# Tuning a minibinder against a Methanohalophilus TPR protein

Target, a TPR repeat-containing protein from Methanohalophilus: MEGMAAEKWFQLGFHAEYPEDKIRCYSRVLEVEKDSLIWDNEAIALVWTNKGIAHSDLTEYQEAIRCFDHALELDGNNPDIWYNRGIVYS

Starting minibinder, 79 residues: DIEKILEAIKELAEDADPKTLRKILRALYKAYNSLSRRLKRARRGGDGDDDEVEFAEFALNFIDDVIDVISEVLEKKAQ

A model of the two together, with the target as the first chain:
């Protein structure tokens, strides 16, 4: 049940037009999922990654890095996360 | 024929378990992110070929359509 709610929040964030709305939706996914344990680490890392991208789109680079670091804690061998983090420092 | 491909994907998704569908969705979201980054770079650099930009836009729309189909099937299975 909570996994379905997280899935819906993620889809809303994915389709949202503005990065601020994406961030709100992805933060909601993370809030719902902290108690449910339905989504695995790779899925949660994707949520953090997308939230970080949205922060980067707003030029909120410190927040973006924090999000990518959270994603790397969960999925540290994922080259896409390292690539996104690298773009912020360029 | 895009409509026939999407219908075939829907039928395959209806037979798959929810765990498999979530893995496929994660892969599609990652592919979308990667292609979206490439398109943004091409537009910002101004050196993207019109055919390459058009293809990337088509591919992003197709990935989005597949995500929507699989997400709808996954939602019904969770009911």
């Amino acid at each position: 049940m909570e996994g379905m709610a997280a899935e819906k929040w993620f889809q809303l964030g994915f389709h949202a037009e503005y990065p601020e709305d994406k961030i709100r939706c992805y933060s909601r996914v993370l809030e719902v999922e902290k108690d449910s344990l339905i989504w695995d680490n790779e899925a949660i890392a994707l949520v953090w990654t997308n939230k970080g991208i949205a922060h980067s789109d707003l030029t909120e680079y410190q927040e973006a890095i924090r999000c990518f670091d959270h994603a790397l804690e969960l999925d540290g061998n994922n080259p896409d996360i390292w690539y996104n983090r690298g773009i912020v420092y360029s | 024929d895009i409509e026939k491909i999407l219908e075939a994907i829907k039928e395959l998704a209806e037979d798959a378990d929810p765990k498999t569908l979530r893995k496929i969705l994660r892969a599609l979201y990652k592919a979308y992110n990667s292609l979206s980054r490439r398109l943004k770079r091409a537009r910002r650099g101004g050196d993207g070929d019109d055919d390459e930009v058009e293809f990337a836009e088509f591919a992003l729309n197709f990935i989005d359509d597949v995500i929507d189909v699989i997400s709808e099937v996954l939602e019904k299975k969770a009911q």

The site is a mostly helical surface of the target. F10, F14 and L46 form a hydrophobic patch, with M4, K8, Q11 and H15 to one side and N50, D57, D80, Y83 and N84 to the other. The binder lies across it with helices 2 and 3. All structures and outcomes here are computed, and none is measured in an experiment.

## A78Y

Binder A78, in helix 3, rests against target M4. The predicted effect of A78Y on binding is neutral. The tyrosine meets the same methionine and finds no other partner, so its extra bulk seems to add little. The starting sequence remains the best design so far.

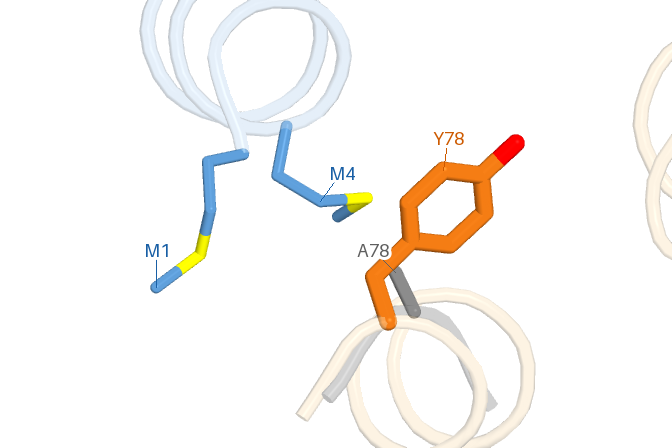
A78Y beside target M1 and M4, with the old side chain in gray, the new one in orange and target residues in blue. Throughout, dashed lines are the polar contacts of just the one model drawn; the text counts only contacts that most of the models share.

## K30E

Binder K30, in helix 2, forms a salt bridge with target E42. Reversing its charge makes the binder hold the target no differently in the model. E30 hydrogen-bonds to target N78 but sits near the like charge of target D75, and binder A78 loses touch with target M4. The salt bridge appears dispensable, though the swap is not kept.

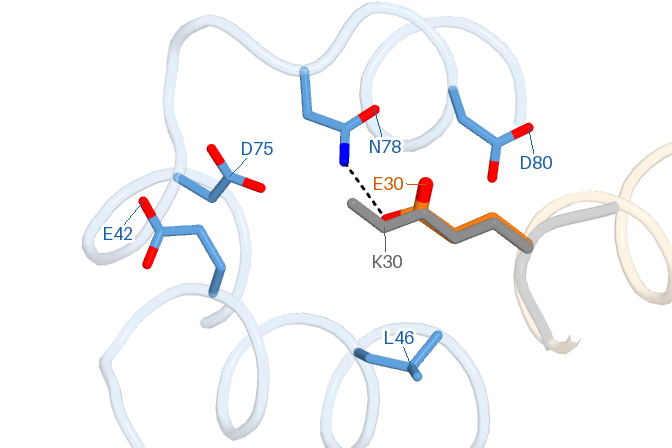
K30E with target E42, L46, D75, N78 and D80.

## Y32H/R37V

Both positions are in helix 2. Binder Y32 leans on target F14, while binder R37 pairs with target D80, lies against Y83 and hydrogen-bonds to N84. The modelled interaction is essentially unaffected, and neither swap is carried forward.

H32 still meets target F14, and V37 touches target D80 and Y83. Binder S34 gains a hydrogen bond to D80, while those from binder R41 to target Y83 and binder D64 to target H15 disappear. The retained packing and new bond may offset the losses.

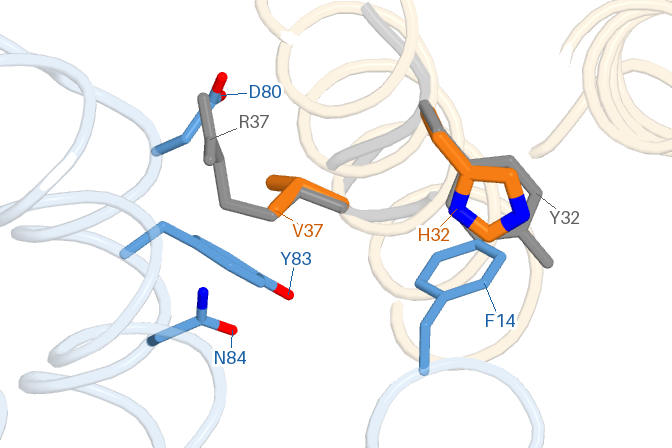
Y32H/R37V with target F14, D80, Y83 and N84, the old binder laid onto the new pose.

## R22F

Binder R22, in helix 2, has no lasting contact with the target. Checked in silico, R22F looks like an upgrade. The ring settles against target M4, E7 and I38, probably burying nonpolar surface that the flexible, charged arginine leaves unused. This mutant becomes the best design so far.

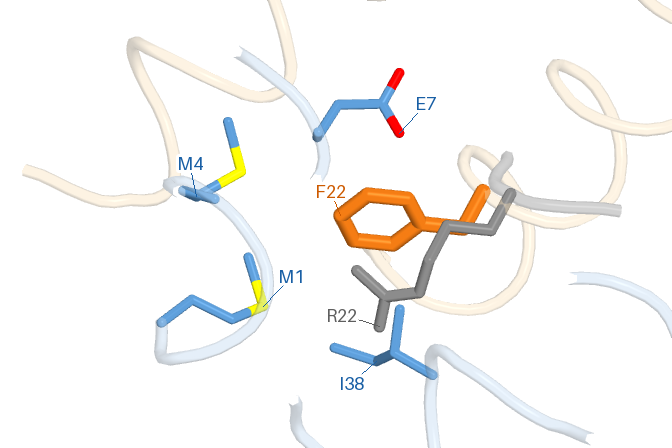
R22F with target M1, M4, E7 and I38.

## F22Q

The newly placed binder F22 contacts target M4, E7 and I38. F22Q is predicted to be neutral for binding. Glutamine still reaches M4 and I38, and it hydrogen-bonds to E7. Binder K19 and K23 also pick up target I38, and K19 pairs with target D35, while binder Y29, R37 and R41 each give up an interaction. Reaching this patch may matter more than being aromatic. F22 stays.

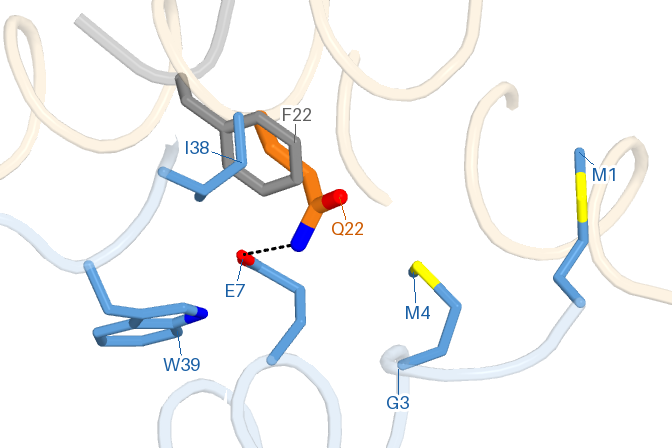
F22Q with target M1, G3, M4, E7, I38 and W39.

## K30P

In the best design so far, binder K30 only grazes target E42, L46, D75 and N78. The computed effect of K30P is unfavorable. P30 just brushes target D80, and binder R37 loses its salt bridge to that residue. Proline lacks a backbone NH and likely distorts helix 2, which carries much of the interface. The swap is dropped.

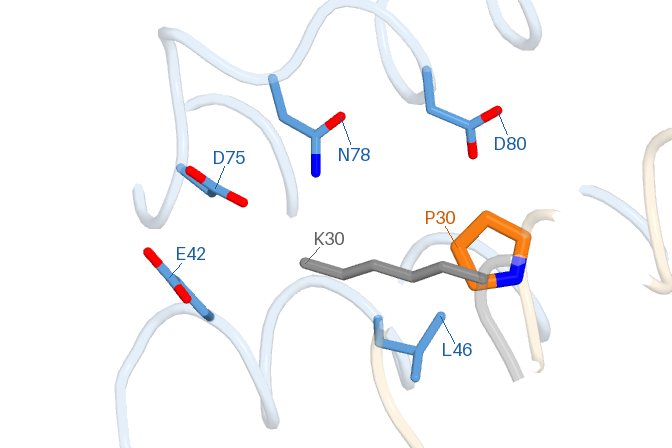
K30P with target E42, L46, D75, N78 and D80.

## K30D

The same loosely engaged lysine now becomes aspartate. The model has this mutant binding the target worse, so K30 stays. D30 makes only a glancing contact with target L46, which does little to explain the result. Since glutamate is tolerated in the starting design, charge alone is an unlikely cause. Aspartate's weaker tendency to form helices may contribute.

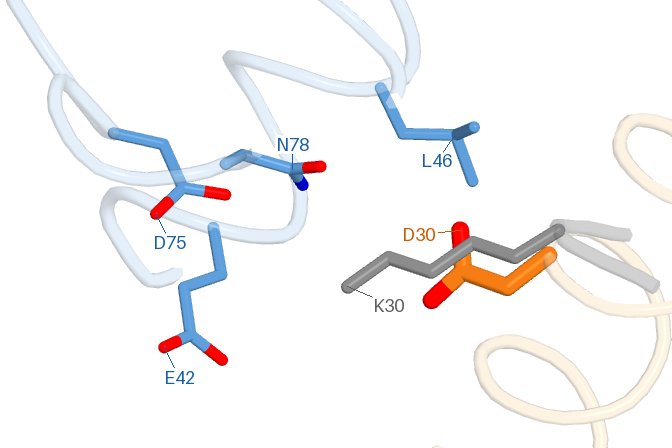
K30D with target E42, L46, D75 and N78.

## L74H

Binder L74, in helix 3, lightly touches target M4. With L74H the predicted interaction suffers. The histidine lies against target E7 and hydrogen-bonds to it. Binder F22 meanwhile leaves E7 for target W39 and A43, and binder R26 pairs with target E42. The new bond may not repay this rearrangement or the loss of a helix-friendly leucine, and L74 is retained.

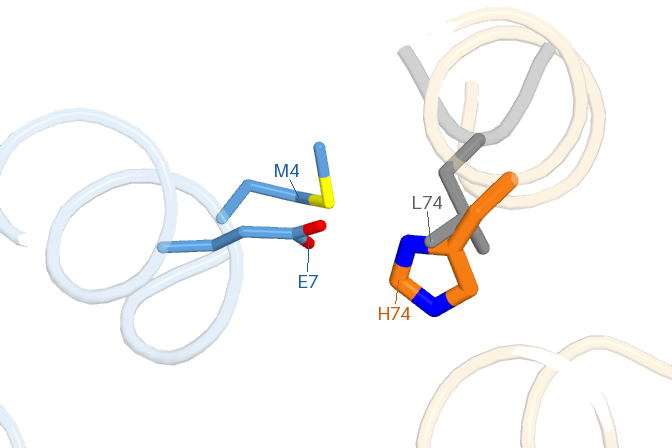
L74H with target M4 and E7.

## Y29L

Binder Y29, in helix 2, sits among target F10, F14 and L46 and hydrogen-bonds to Q11. In silico, Y29L looks like a severe downgrade and is discarded. The model no longer places the binder with any confidence, so there are no reliable new contacts to read. Leucine is hydrophobic too, but presumably lacks the reach, flat ring and hydroxyl that suit tyrosine to this patch.

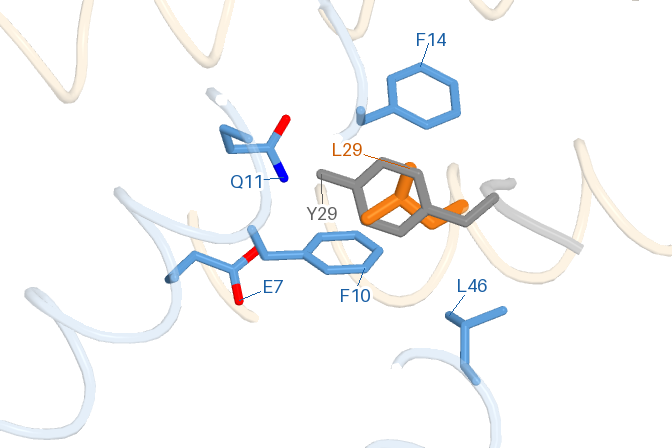
Y29L with target E7, F10, Q11, F14 and L46.

## Y29K/D64E

This mutant replaces the same tyrosine along with binder D64, which hydrogen-bonds from helix 3 to target H15. Y29K/D64E is predicted to be unfavorable for binding and is not kept.

K29 forms a salt bridge with target E7 and still touches F10, but gives up F14, L46 and Q11. E64 keeps the bond to target H15 and also rests against it. Losing the tyrosine is the likelier cause given Y29L, although the two swaps are not separated.

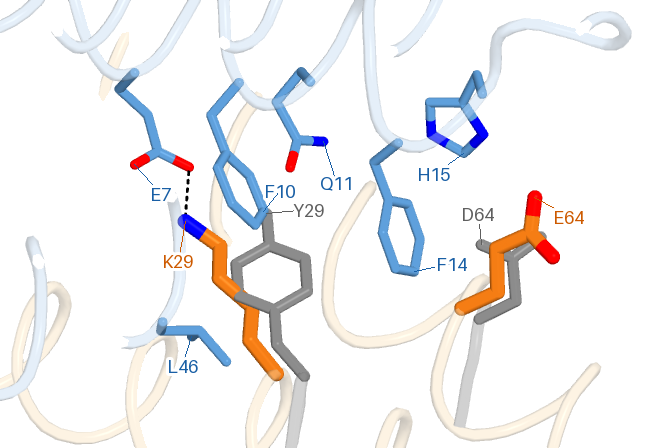
Y29K/D64E with target E7, F10, Q11, F14, H15 and L46.

## A16L/A78M

Binder A16 is in a loop and has no stable target contact, while binder A78 touches target M4. The predicted effect on binding is neutral. L16 remains unengaged, and M78 reaches target M1 as well as M4. As with A78Y, more bulk at this edge seems to bring little, and both alanines stay.

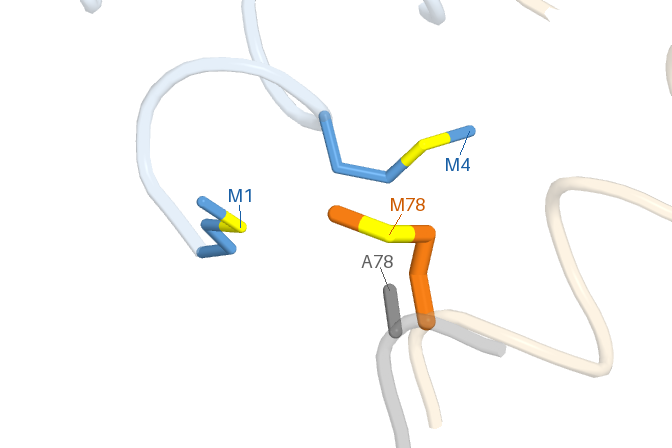
A78M with target M1 and M4.

## R26F

Binder R26, in helix 2, hydrogen-bonds to the backbone of target I38 and lies along I38, A43 and L46. R26F makes the binder bind worse in the model. The ring meets target W39 and A43 but loses I38 and L46, and binder R37 slips off target I87. A rigid ring may fit this spot less well than a flexible chain. The swap is dropped.

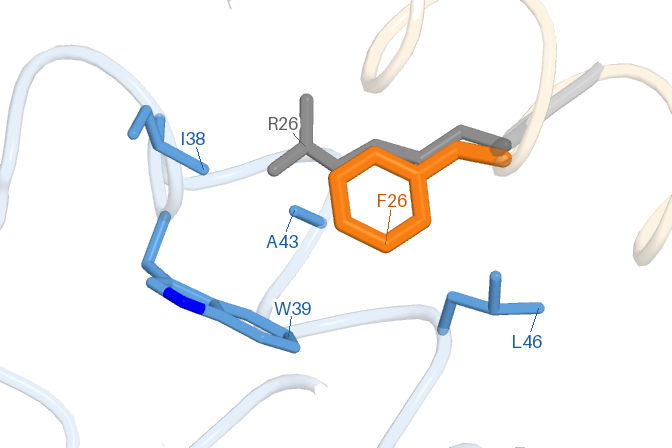
R26F with target I38, W39, A43 and L46.

## S71F

Binder S71, in helix 3, hydrogen-bonds to target Q11. With S71F the predicted interaction benefits greatly. The ring spreads over target M4, E7, K8 and Q11. Binder D68 now hydrogen-bonds to Q11, binder L74 settles against M4, and binder K30 contacts target E42.

Glutamate, lysine and glutamine all have nonpolar carbon stems, so this polar-looking stretch probably offers a shelf that serine is too small to cover. R22F/S71F is now the best design so far.

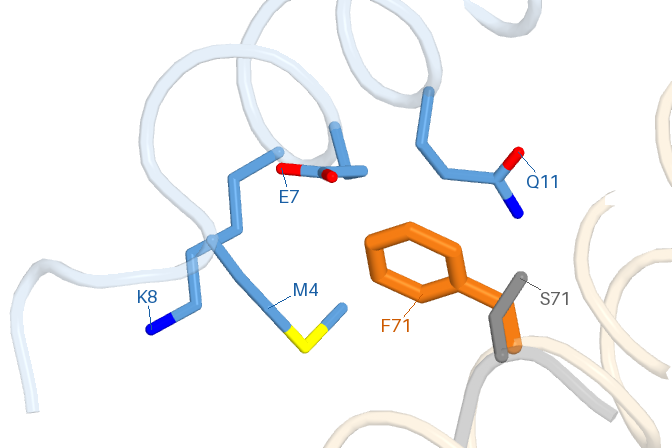
S71F with target M4, E7, K8 and Q11.

## F22A

Binder F22 now rests on target E7 and I38. Checked in silico, F22A looks like a downgrade, so F22 stays. Alanine keeps only I38. Binder Y29 also loses target L46, which binder K30 picks up in place of E42, and binder R37 loses its bond to target N84. Unlike phenylalanine or glutamine, alanine seems too short to span the patch.

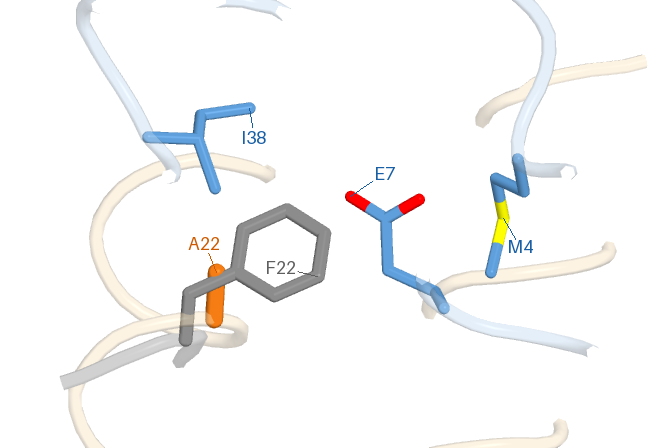
F22A with target M4, E7 and I38.

## F22D/D64Q

Binder F22 again starts from target E7 and I38, and binder D64 now lies against target F14. The pair of swaps is predicted to be unfavorable for binding and is not kept.

D22 loses the packing and brings a negative charge close to E7. Q64 touches target F14 and H15, and binder E75 gains a salt bridge to target K8. Repulsion and lost coverage at position 22 are plausible causes, but neither swap is tested alone.

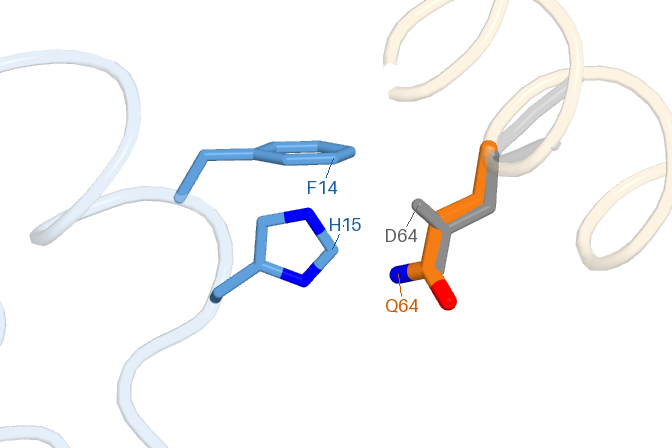
D64Q with target F14 and H15.

## R26M/S34R

Binder R26 bonds to the backbone of target I38 and contacts W39 and A43. Binder S34, also in helix 2, has no persistent partner. The computed effect is favorable, and both swaps join the best design so far.

M26 keeps target W39 and A43 without the backbone bond, and R34 lies against target D80 and forms a salt bridge with it. Binder F22 gains target A43, binder K23 pairs with target D40, and binder K30 trades target E42 for L46. A flexible nonpolar chain and a complementary charge both seem apt, but the credit cannot be divided.

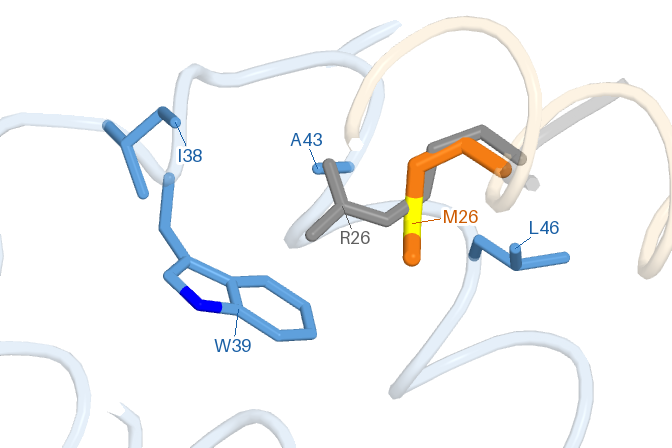
R26M with target I38, W39, A43 and L46.

## R37Q

Binder R37 pairs with target D80, lies along Y83 and I87, and hydrogen-bonds to N84. The model has R37Q binding the target about as well. Glutamine keeps the bond to N84 and touches target I53. Binder R34 may cover D80, although the earlier Y32H/R37V mutant tolerates losing this salt bridge without it. R37 stays.

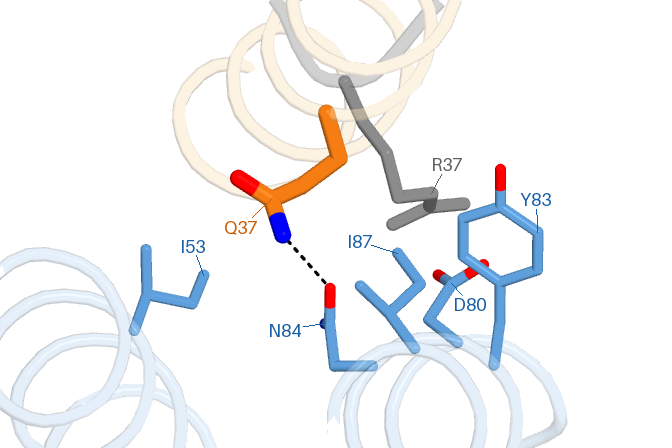
R37Q with target I53, D80, Y83, N84 and I87.

## F71L

Binder F71 covers target M4, E7, K8 and Q11. With F71L the predicted interaction suffers badly, and the swap is dropped. Leucine reaches only Q11. Binder D64 also loses target F14, D68 its bond to target H15, and L74 its contact with target M4. The broad ring appears to seat helix 3 in a way that neither leucine nor serine can.

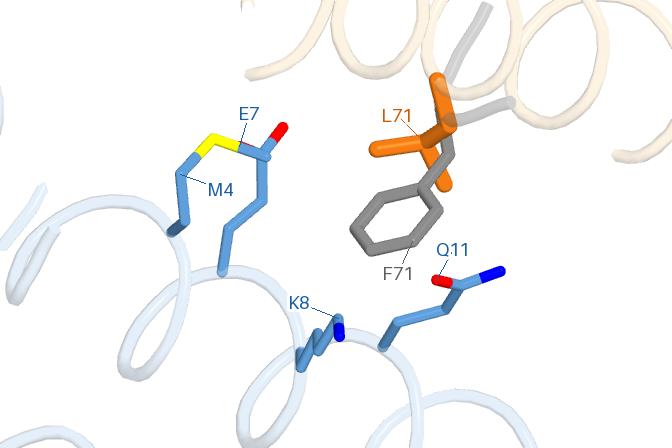
F71L with target M4, E7, K8 and Q11.

## What this target wants

The best design overall is R22F/R26M/S34R/S71F. It is predicted to bind far better than the start, with a confidently modelled interface.

Final sequence: DIEKILEAIKELAEDADPKTLFKILMALYKAYNRLSRRLKRARRGGDGDDDEVEFAEFALNFIDDVIDVIFEVLEKKAQ

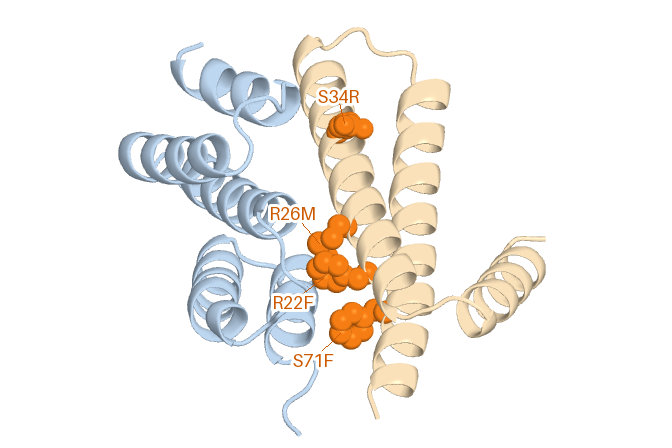
The final complex, with the target in pale blue, the binder in pale orange and the side chains that differ from the start as orange spheres.

Above all, the predictions favor two aromatic anchors on the binder: tyrosine at 29 for target F10, F14, L46 and Q11, and phenylalanine at 71 for target M4, E7, K8 and Q11. Binder position 22 does best with a side chain that spans target E7 and I38, whether phenylalanine or glutamine. Methionine at 26, against target W39 and A43, and arginine at 34, beside target D80, are favored as a pair.

Binder position 37 tolerates the loss of its charge, and extra bulk at 78 brings no predicted gain. The predictions argue against leucine at either anchor, alanine at 22, phenylalanine at 26, proline or aspartate at 30 and histidine at 74. Lysine at 29 and aspartate at 22 also look worth avoiding, though each appears only alongside another swap.